User: The surface the binder covers is mostly greasy β-strand, with charged residues scattered through it and a small loop alongside. It belongs to an Hsp20/alpha crystallin family protein from a Hydrogenedentes bacterium, one of the small heat-shock proteins, a family known for keeping unfolding proteins from clumping. The binder is a 66-residue minibinder. Here are the sequences.

Target: MTACAPQVATRYLIPRVNVVDEAERVVIEAELPGVAKADLSLEVKDGELTLVGKRANATREGHYIMRERAFADYRRVFALSNAIDPTRIEAEMKDGLLTVTLHKTDRVKPRKINVN
Starting binder: DDYYDYLIFPRGPVDEDELRQFARYMIKRMRRKGLSKREMYKALLAAFPYANEEDKEIIRELVAAA

Structure prediction before any mutation:
Amino acid sequence: MTACAPQVATRYLIPRVNVVDEAERVVIEAELPGVAKADLSLEVKDGELTLVGKRANATREGHYIMRERAFADYRRVFALSNAIDPTRIEAEMKDGLLTVTLHKTDRVKPRKINVN
Amino acid sequence: DDYYDYLIFPRGPVDEDELRQFARYMIKRMRRKGLSKREMYKALLAAFPYANEEDKEIIRELVAAA
């Protein structure tokens, strides 16, 4: 096992996510502890879903000697295929868990076209 | 470009659980299209450009099991 896991923190925290692919939708479950609903931003632009969760303000007047991810906002970006309808995206935030529902477009569903 | 065959795709680094989740999803679709294991491995490396050596070993494992 090649154990190369440098634990260098980034400026953004990356939320842990699960993605569930269902027949008519995709569901993203994102863990955002410490993020209030009012501090959550979801945006779809140019085929990308951008999730930003501002953590409770813990900025201090002092000087940090060591800082990792303790005070960074959450940020995650997903590329969306053209099979996702960007006008039918729903989100619910409960107990630090964000659930985003991405509805698929009609063109990925079989359509019966009856010609008589 | 095989990215259009997947409904969503994370940008940036992924952890091990996410890597396995997305890689398995991609492998399932690539097998349905008839890609060889070599082709699937190359596609996964392109899809995860920030993969470290541990990530690449996981990808090899998943492709070999496919």
């Amino acid at each position: 096992m090649t154990a190369c896991a440098p634990q260098v923190a980034t400026r953004y925290l990356i939320p842990r996510v699960n993605v569930v692919d269902e027949a008519e939708r995709v569901v993203i479950e994102a863990e955002l502890p410490g993020v209030a609903k009012a501090d959550l931003s979801l945006e779809v632009k140019d085929g990308e879903l951008t999730l930003v969760g501002k953590r409770a303000n813990a900025t201090r007047e002092g000087h940090y000697i060591m800082r990792e991810r303790a005070f960074a906002d959450y940020r995650r970006v997903f590329a969306l295929s053209n099979a996702i309808d960007p006008t039918r995206i729903e989100a619910e935030m409960k107990d630090g868990l964000l659930t985003v529902t991405l509805h698929k477009t009609d063109r990925v569903k079989p359509r019966k076209i009856n010609v008589n | 470009d095989d990215y259009y065959d997947y409904l969503i795709f994370p940008r940036g680094p992924v952890d091990e659980d996410e890597l396995r989740q997305f890689a398995r999803y991609m492998i399932k679709r690539m097998r349905r299209k008839g890609l060889s294991k070599r082709e699937m491995y190359k596609a996964l490396l392109a899809a995860f450009p920030y993969a470290n050596e541990e990530d690449k070993e996981i990808i090899r494992e998943l492709v070999a099991a496919a």

What does that surface offer a binder?

Reply: On the target's strands, V17, V19, V26, I28, F78 and L80 offer hydrophobic packing, while D21, E48 and R76 offer charge. S81 to I84 form a loop beside them, and K104 adds a positive charge. Everything here, structures and outcomes alike, is computed by modelling the complex and judging its interface; nothing is measured. The starting binder is the first incumbent, and its model doesn't place it reliably on the target, so its contacts can't be read.

User: Take Q21 on the binder's first helix. What does the mutation Q21→G do?

Reply: It is predicted to be tolerated, with the candidate level with the incumbent, which stays. Glycine removes the whole side chain and usually makes a helix more flexible. Neither Q21 nor G21 has a dependable position against the target, so the contacts can't explain the result.

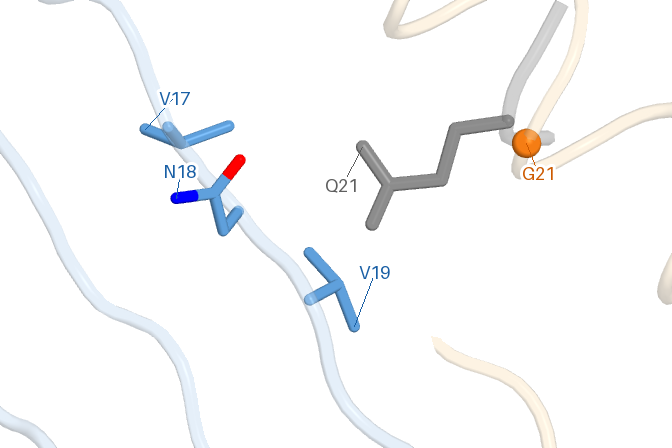
Q21→G on the binder, with the old side chain gray, the new one orange and target residues V17, N18 and V19 blue. These views use one predicted model apiece and draw its polar contacts as dashes; only those that persist from model to model count as bonds in the text.

User: The next candidate has two mutations: P10→W in the binder's first strand and Y25→G on the helix. How does the pair do?

Reply: The pair is disfavored by the calculation, and the incumbent stays. One mutation swaps a rigid proline for a large aromatic, and the other strips an aromatic ring from the helix. The loss can't be assigned to either one, and with no reliable placement before or after, there are no contacts to consult.

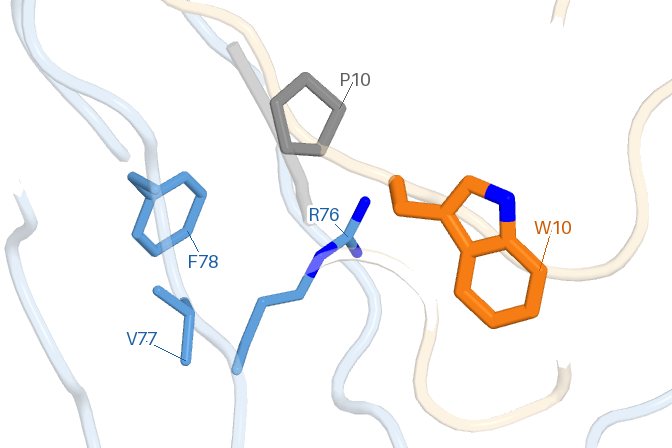
P10→W on the binder, near target residues R76, V77 and F78.

User: What about P10→D alone, putting a negative charge at that strand position?

Reply: This candidate is also predicted to bind more weakly than the incumbent, which is kept. Aspartate is charged and lacks proline's ring, so it may suit this strand less well. That is only an inference, because the binder still has no trustworthy pose.

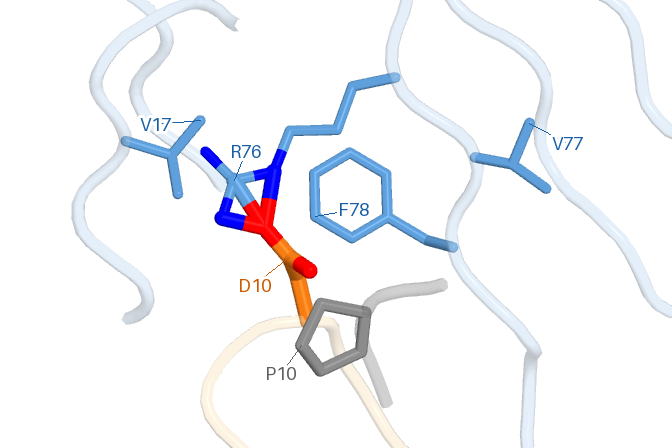
P10→D on the binder, with target residues V17, R76, V77 and F78.

User: Now two acids become amides: D15→N in a loop and E18→N near the start of the helix. What happens?

Reply: Together they are predicted to be damaging, so the incumbent remains. Each mutation keeps a polar side chain but removes a negative charge, and that lost charge may be the cost, given the basic residues on the target. The model shows no dependable contact for either position, and the two effects can't be separated.

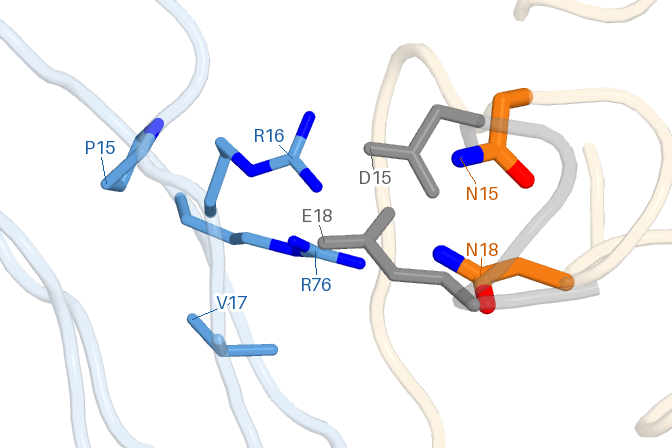
D15→N and E18→N on the binder, with target residues P15, R16, V17 and R76.

User: F9 sits in the binder's first strand. What if it shrinks, F9→V?

Reply: The calculation sees essentially no difference, and the incumbent stays. Valine is still hydrophobic, though smaller and without the ring. Neither version is placed confidently, so the contacts can't say why the change is neutral.

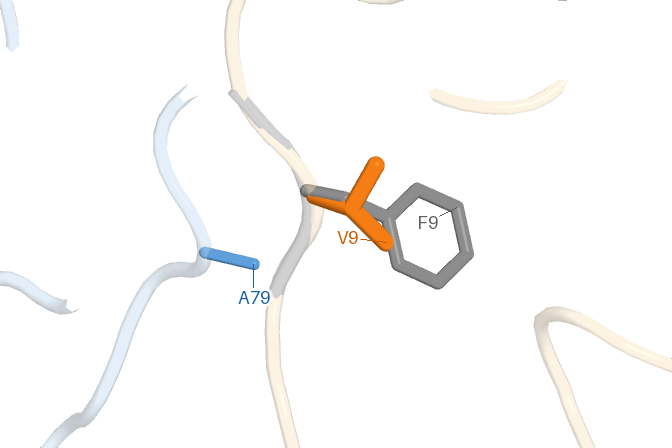
F9→V on the binder, beside target residue A79.

User: F22 is on the helix, one residue after Q21. What does F22→W do?

Reply: It is strongly favored by the calculation and becomes the new incumbent. F22 had no reliable position, whereas W22 is modelled packing against V19 and F78 of the target. Tryptophan's larger aromatic surface probably suits this hydrophobic patch better. From here on, the binder has a pose whose contacts can be read.

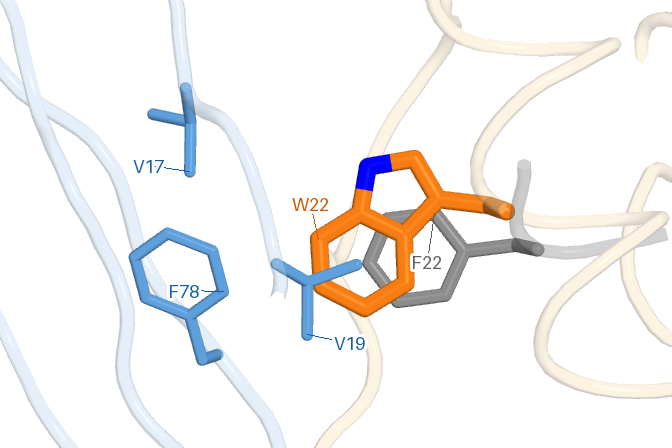
F22→W on the binder, with target residues V17, V19 and F78.

User: With W22 in place, back to its neighbor: Q21→M?

Reply: The modelled interaction gets plainly stronger, and this candidate replaces the incumbent. Q21 uses its side chain to hydrogen-bond the target's backbone at V17 and V19, and it packs on N18 and V19. M21 gives up those hydrogen bonds and packs on V17, N18 and V19 instead. A flexible, greasy side chain seems a better match for the two valines here.

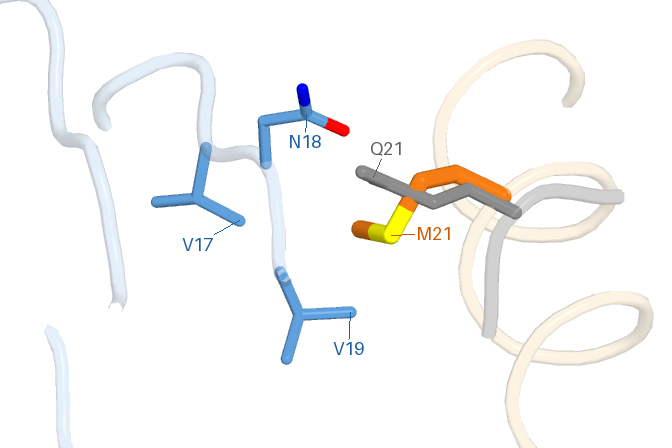
Q21→M on the binder, with target residues V17, N18 and V19.

User: Further along the helix, what about Y25→M?

Reply: This one is predicted to bind more weakly, and Y25 is kept. Y25 packs on the target's V19 and D21, while M25 reaches only D21. The binder's first loop shifts too: D5 loses its hydrogen bond to S81, while the backbones of Y6 and L7 gain bonds to that same serine. The likeliest cost is the lost aromatic packing on V19.

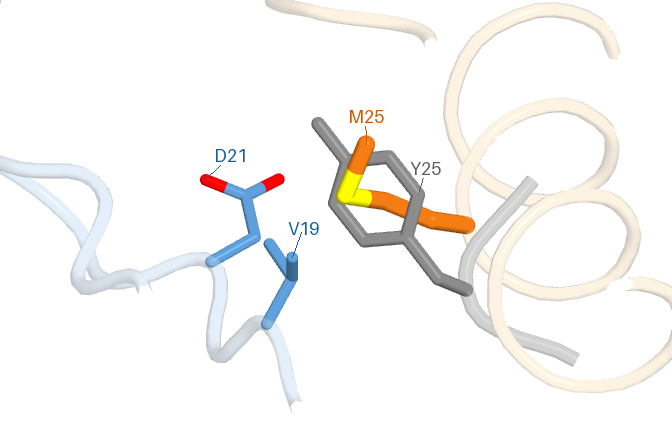
Y25→M on the binder, with target residues V19 and D21.

User: Next is a pair: R11→K, in the loop after the first strand, and F48→L, in a loop farther along. How does it fare?

Reply: It is predicted to be badly damaging, so the incumbent stands. Yet the contacts look healthy: K11 keeps R11's salt bridge with E48 and its backbone pairing with V77, and it packs on E48, V77 and A79. F48 has no steady contact with the target, and neither does L48. The interface therefore doesn't explain the drop, and this candidate alone can't say which mutation is responsible.

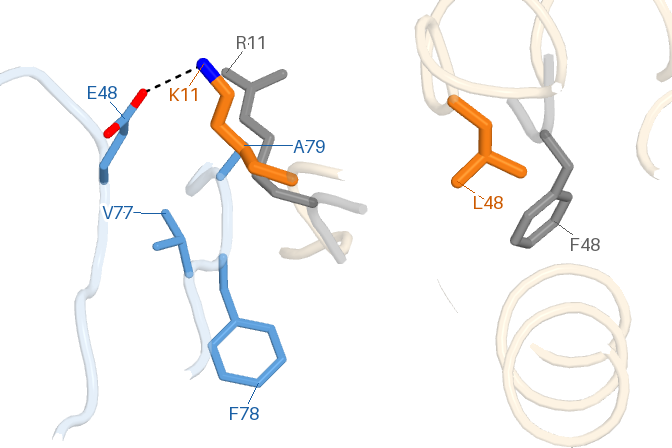
R11→K and F48→L on the binder, with target residues E48, V77, F78 and A79.

User: Suppose R11→K is paired with I8→V in the first strand instead?

Reply: That pair is predicted to be tolerated, about equal to the incumbent, which is retained. I8 packs on I28, F78 and L80 of the target; V8 packs on V26, F78 and L80, so the contact remains hydrophobic. K11 again keeps the salt bridge with E48. This makes R11→K a less likely culprit in the previous candidate and turns suspicion toward F48→L, though that mutation is never tested alone.

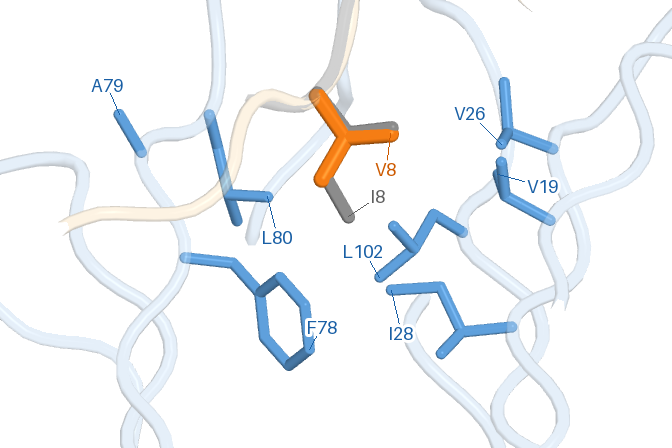
I8→V on the binder, with target residues V19, V26, I28, F78, A79, L80 and L102.

User: What about Y4→D in the first loop together with F9→A in the strand?

Reply: The calculation finds no real change, and the incumbent holds. Y4 has no lasting contact with the target, and D4 only grazes S81, N82 and A83. Position 9 pairs with A79 through its backbone, and A9 keeps that pairing. Elsewhere, R11 gains packing on F78 while D5 loses its hydrogen bond to S81.

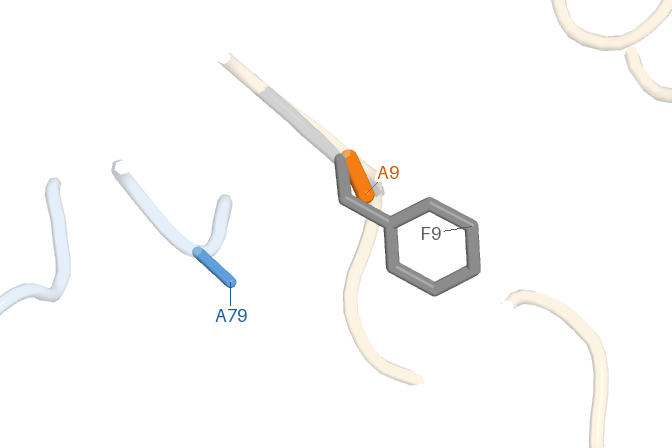
F9→A on the binder, from the candidate that also carries Y4→D, with target residue A79.

User: And F9→A by itself?

Reply: Alone, it again comes out level with the incumbent, which stays. The backbone pairing with A79 survives, and R11 again gains packing on F78. Since that pairing doesn't depend on the side chain, the ring at position 9 seems to add little.

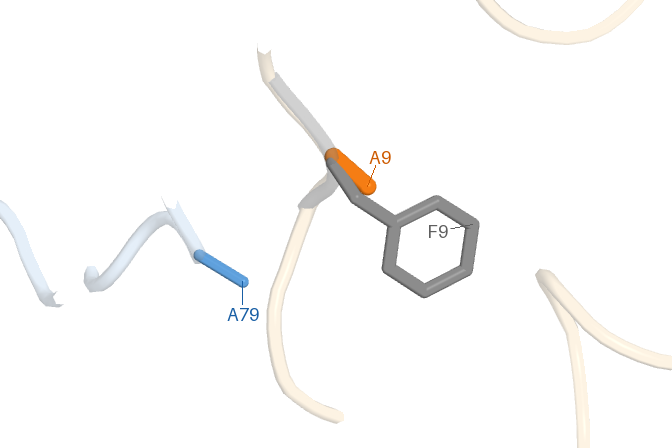
F9→A on the binder, alone, with target residue A79.

User: Back on the helix, could a flexible side chain replace the tryptophan, W22→M?

Reply: It is heavily disfavored by the calculation, and W22 stays. W22 packs on V19 and F78, but with M22 the binder no longer has a reliable pose. Methionine is hydrophobic too, so greasiness alone doesn't seem to be enough here; the broad aromatic surface probably matters.

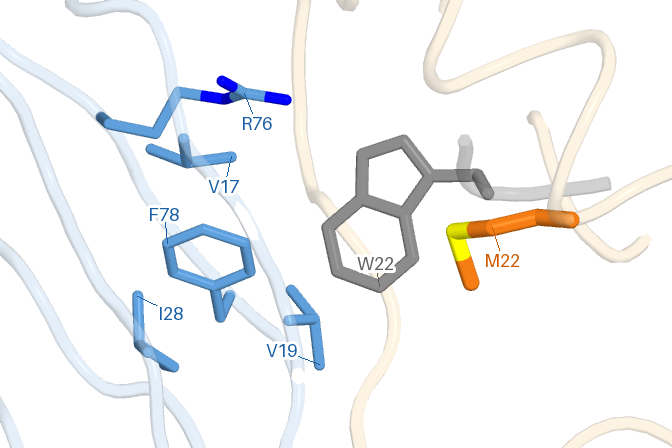
W22→M on the binder, with target residues V17, V19, I28, R76 and F78.

User: D5 is in the first loop. What does D5→L do?

Reply: The candidate is predicted to match the incumbent, so nothing is carried forward. D5 hydrogen-bonds S81 on the target, and L5 has no steady contact. That hydrogen bond therefore appears to contribute little to the predicted binding.

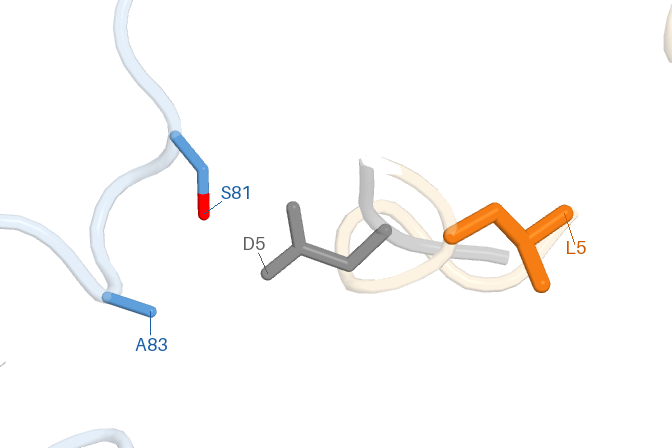
D5→L on the binder, with target residues S81 and A83.

User: What about R29→H, toward the far end of the interface helix?

Reply: The modelled interaction gets much weaker, and R29 is kept. R29 forms a salt bridge with the target's D21, despite sitting near the like-charged K104. H29 hardly reaches D21. Histidine is shorter and usually mostly uncharged at neutral pH, so the loss of that ion pair is a plausible cause.

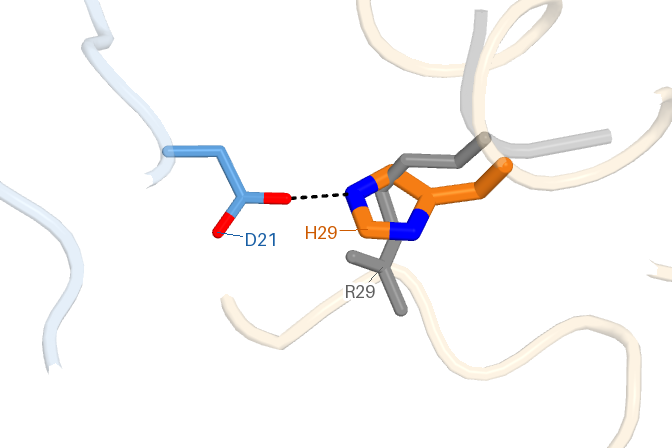
R29→H on the binder, with target residue D21.

User: One more pair: Y3→P in the first loop, with F9→A in the strand.

Reply: This pair is predicted to be advantageous, a clear gain, and it becomes the incumbent. Neither Y3 nor P3 has a steady contact, and A9 keeps its backbone pairing with A79. The changes appear nearby: D2 hydrogen-bonds S81, D5 trades its bond to S81 for a salt bridge with K104, and I8 adds packing on V26. F9→A alone is neutral, so the gain seems to need Y3→P, perhaps because proline stiffens the loop, but Y3→P is not tested alone.

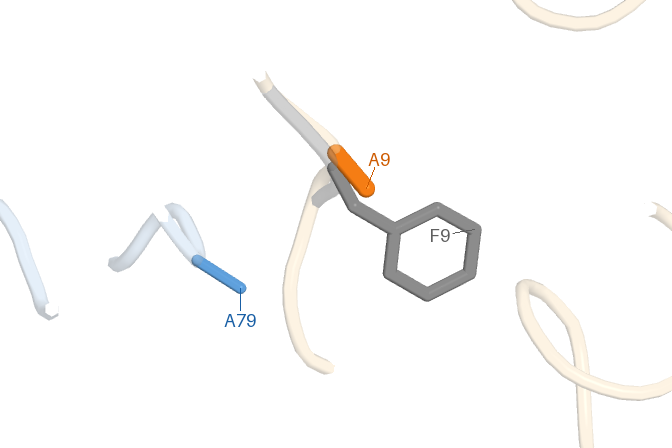
F9→A on the binder, from the candidate that also carries Y3→P, with target residue A79.

User: So which design comes out on top, and what does this target want from a binder?

Reply: The best is that last incumbent, carrying Y3→P, F9→A, Q21→M and F22→W. It is predicted to be far better than the start, with a confidently modelled interface.

Best binder: DDPYDYLIAPRGPVDEDELRMWARYMIKRMRRKGLSKREMYKALLAAFPYANEEDKEIIRELVAAA

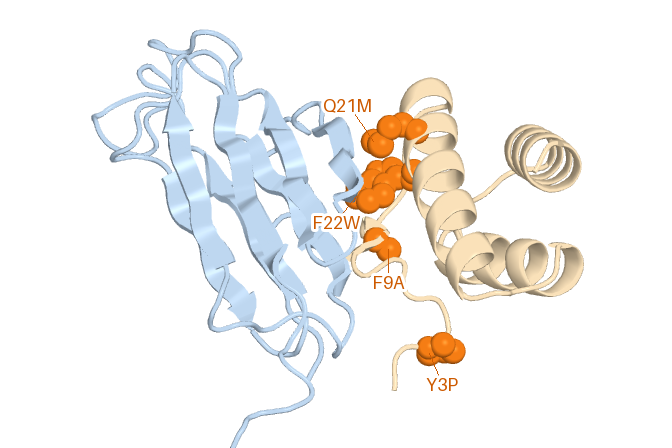
The whole complex, with the target pale blue, the binder pale orange and the side chains that differ from the start shown as orange spheres.

The predictions favor a helix that lays hydrophobic side chains across the target's strands. Position 22 carries the most evidence: it wants tryptophan, with phenylalanine and methionine both far worse. Position 21 favors methionine over glutamine for packing along V17 to V19. Position 25 favors tyrosine over methionine, and in the best design it packs on V19, D21 and V26.

Charge matters at the edges. Arginine at 29 pairs with D21, and histidine there is strongly disfavored. R32 also pairs with D21, and E18 with R76; R32 is untested, and E18 was changed only alongside D15, before there was a reliable pose. Position 11 wants a positive charge facing E48, and lysine appears acceptable.

In the first strand, position 8 wants a branched greasy side chain, either isoleucine or valine, while position 9 works mainly through its backbone and accepts alanine. Position 5 is permissive. Proline at 10 looks worth keeping, though its replacements were tried only on the unplaced starting binder, one of them alongside Y25→G.

What to avoid, then, is trimming the tryptophan, removing the charge at 29 or, more tentatively, altering F48, which has no steady contact with the target but may help the binder hold its own shape.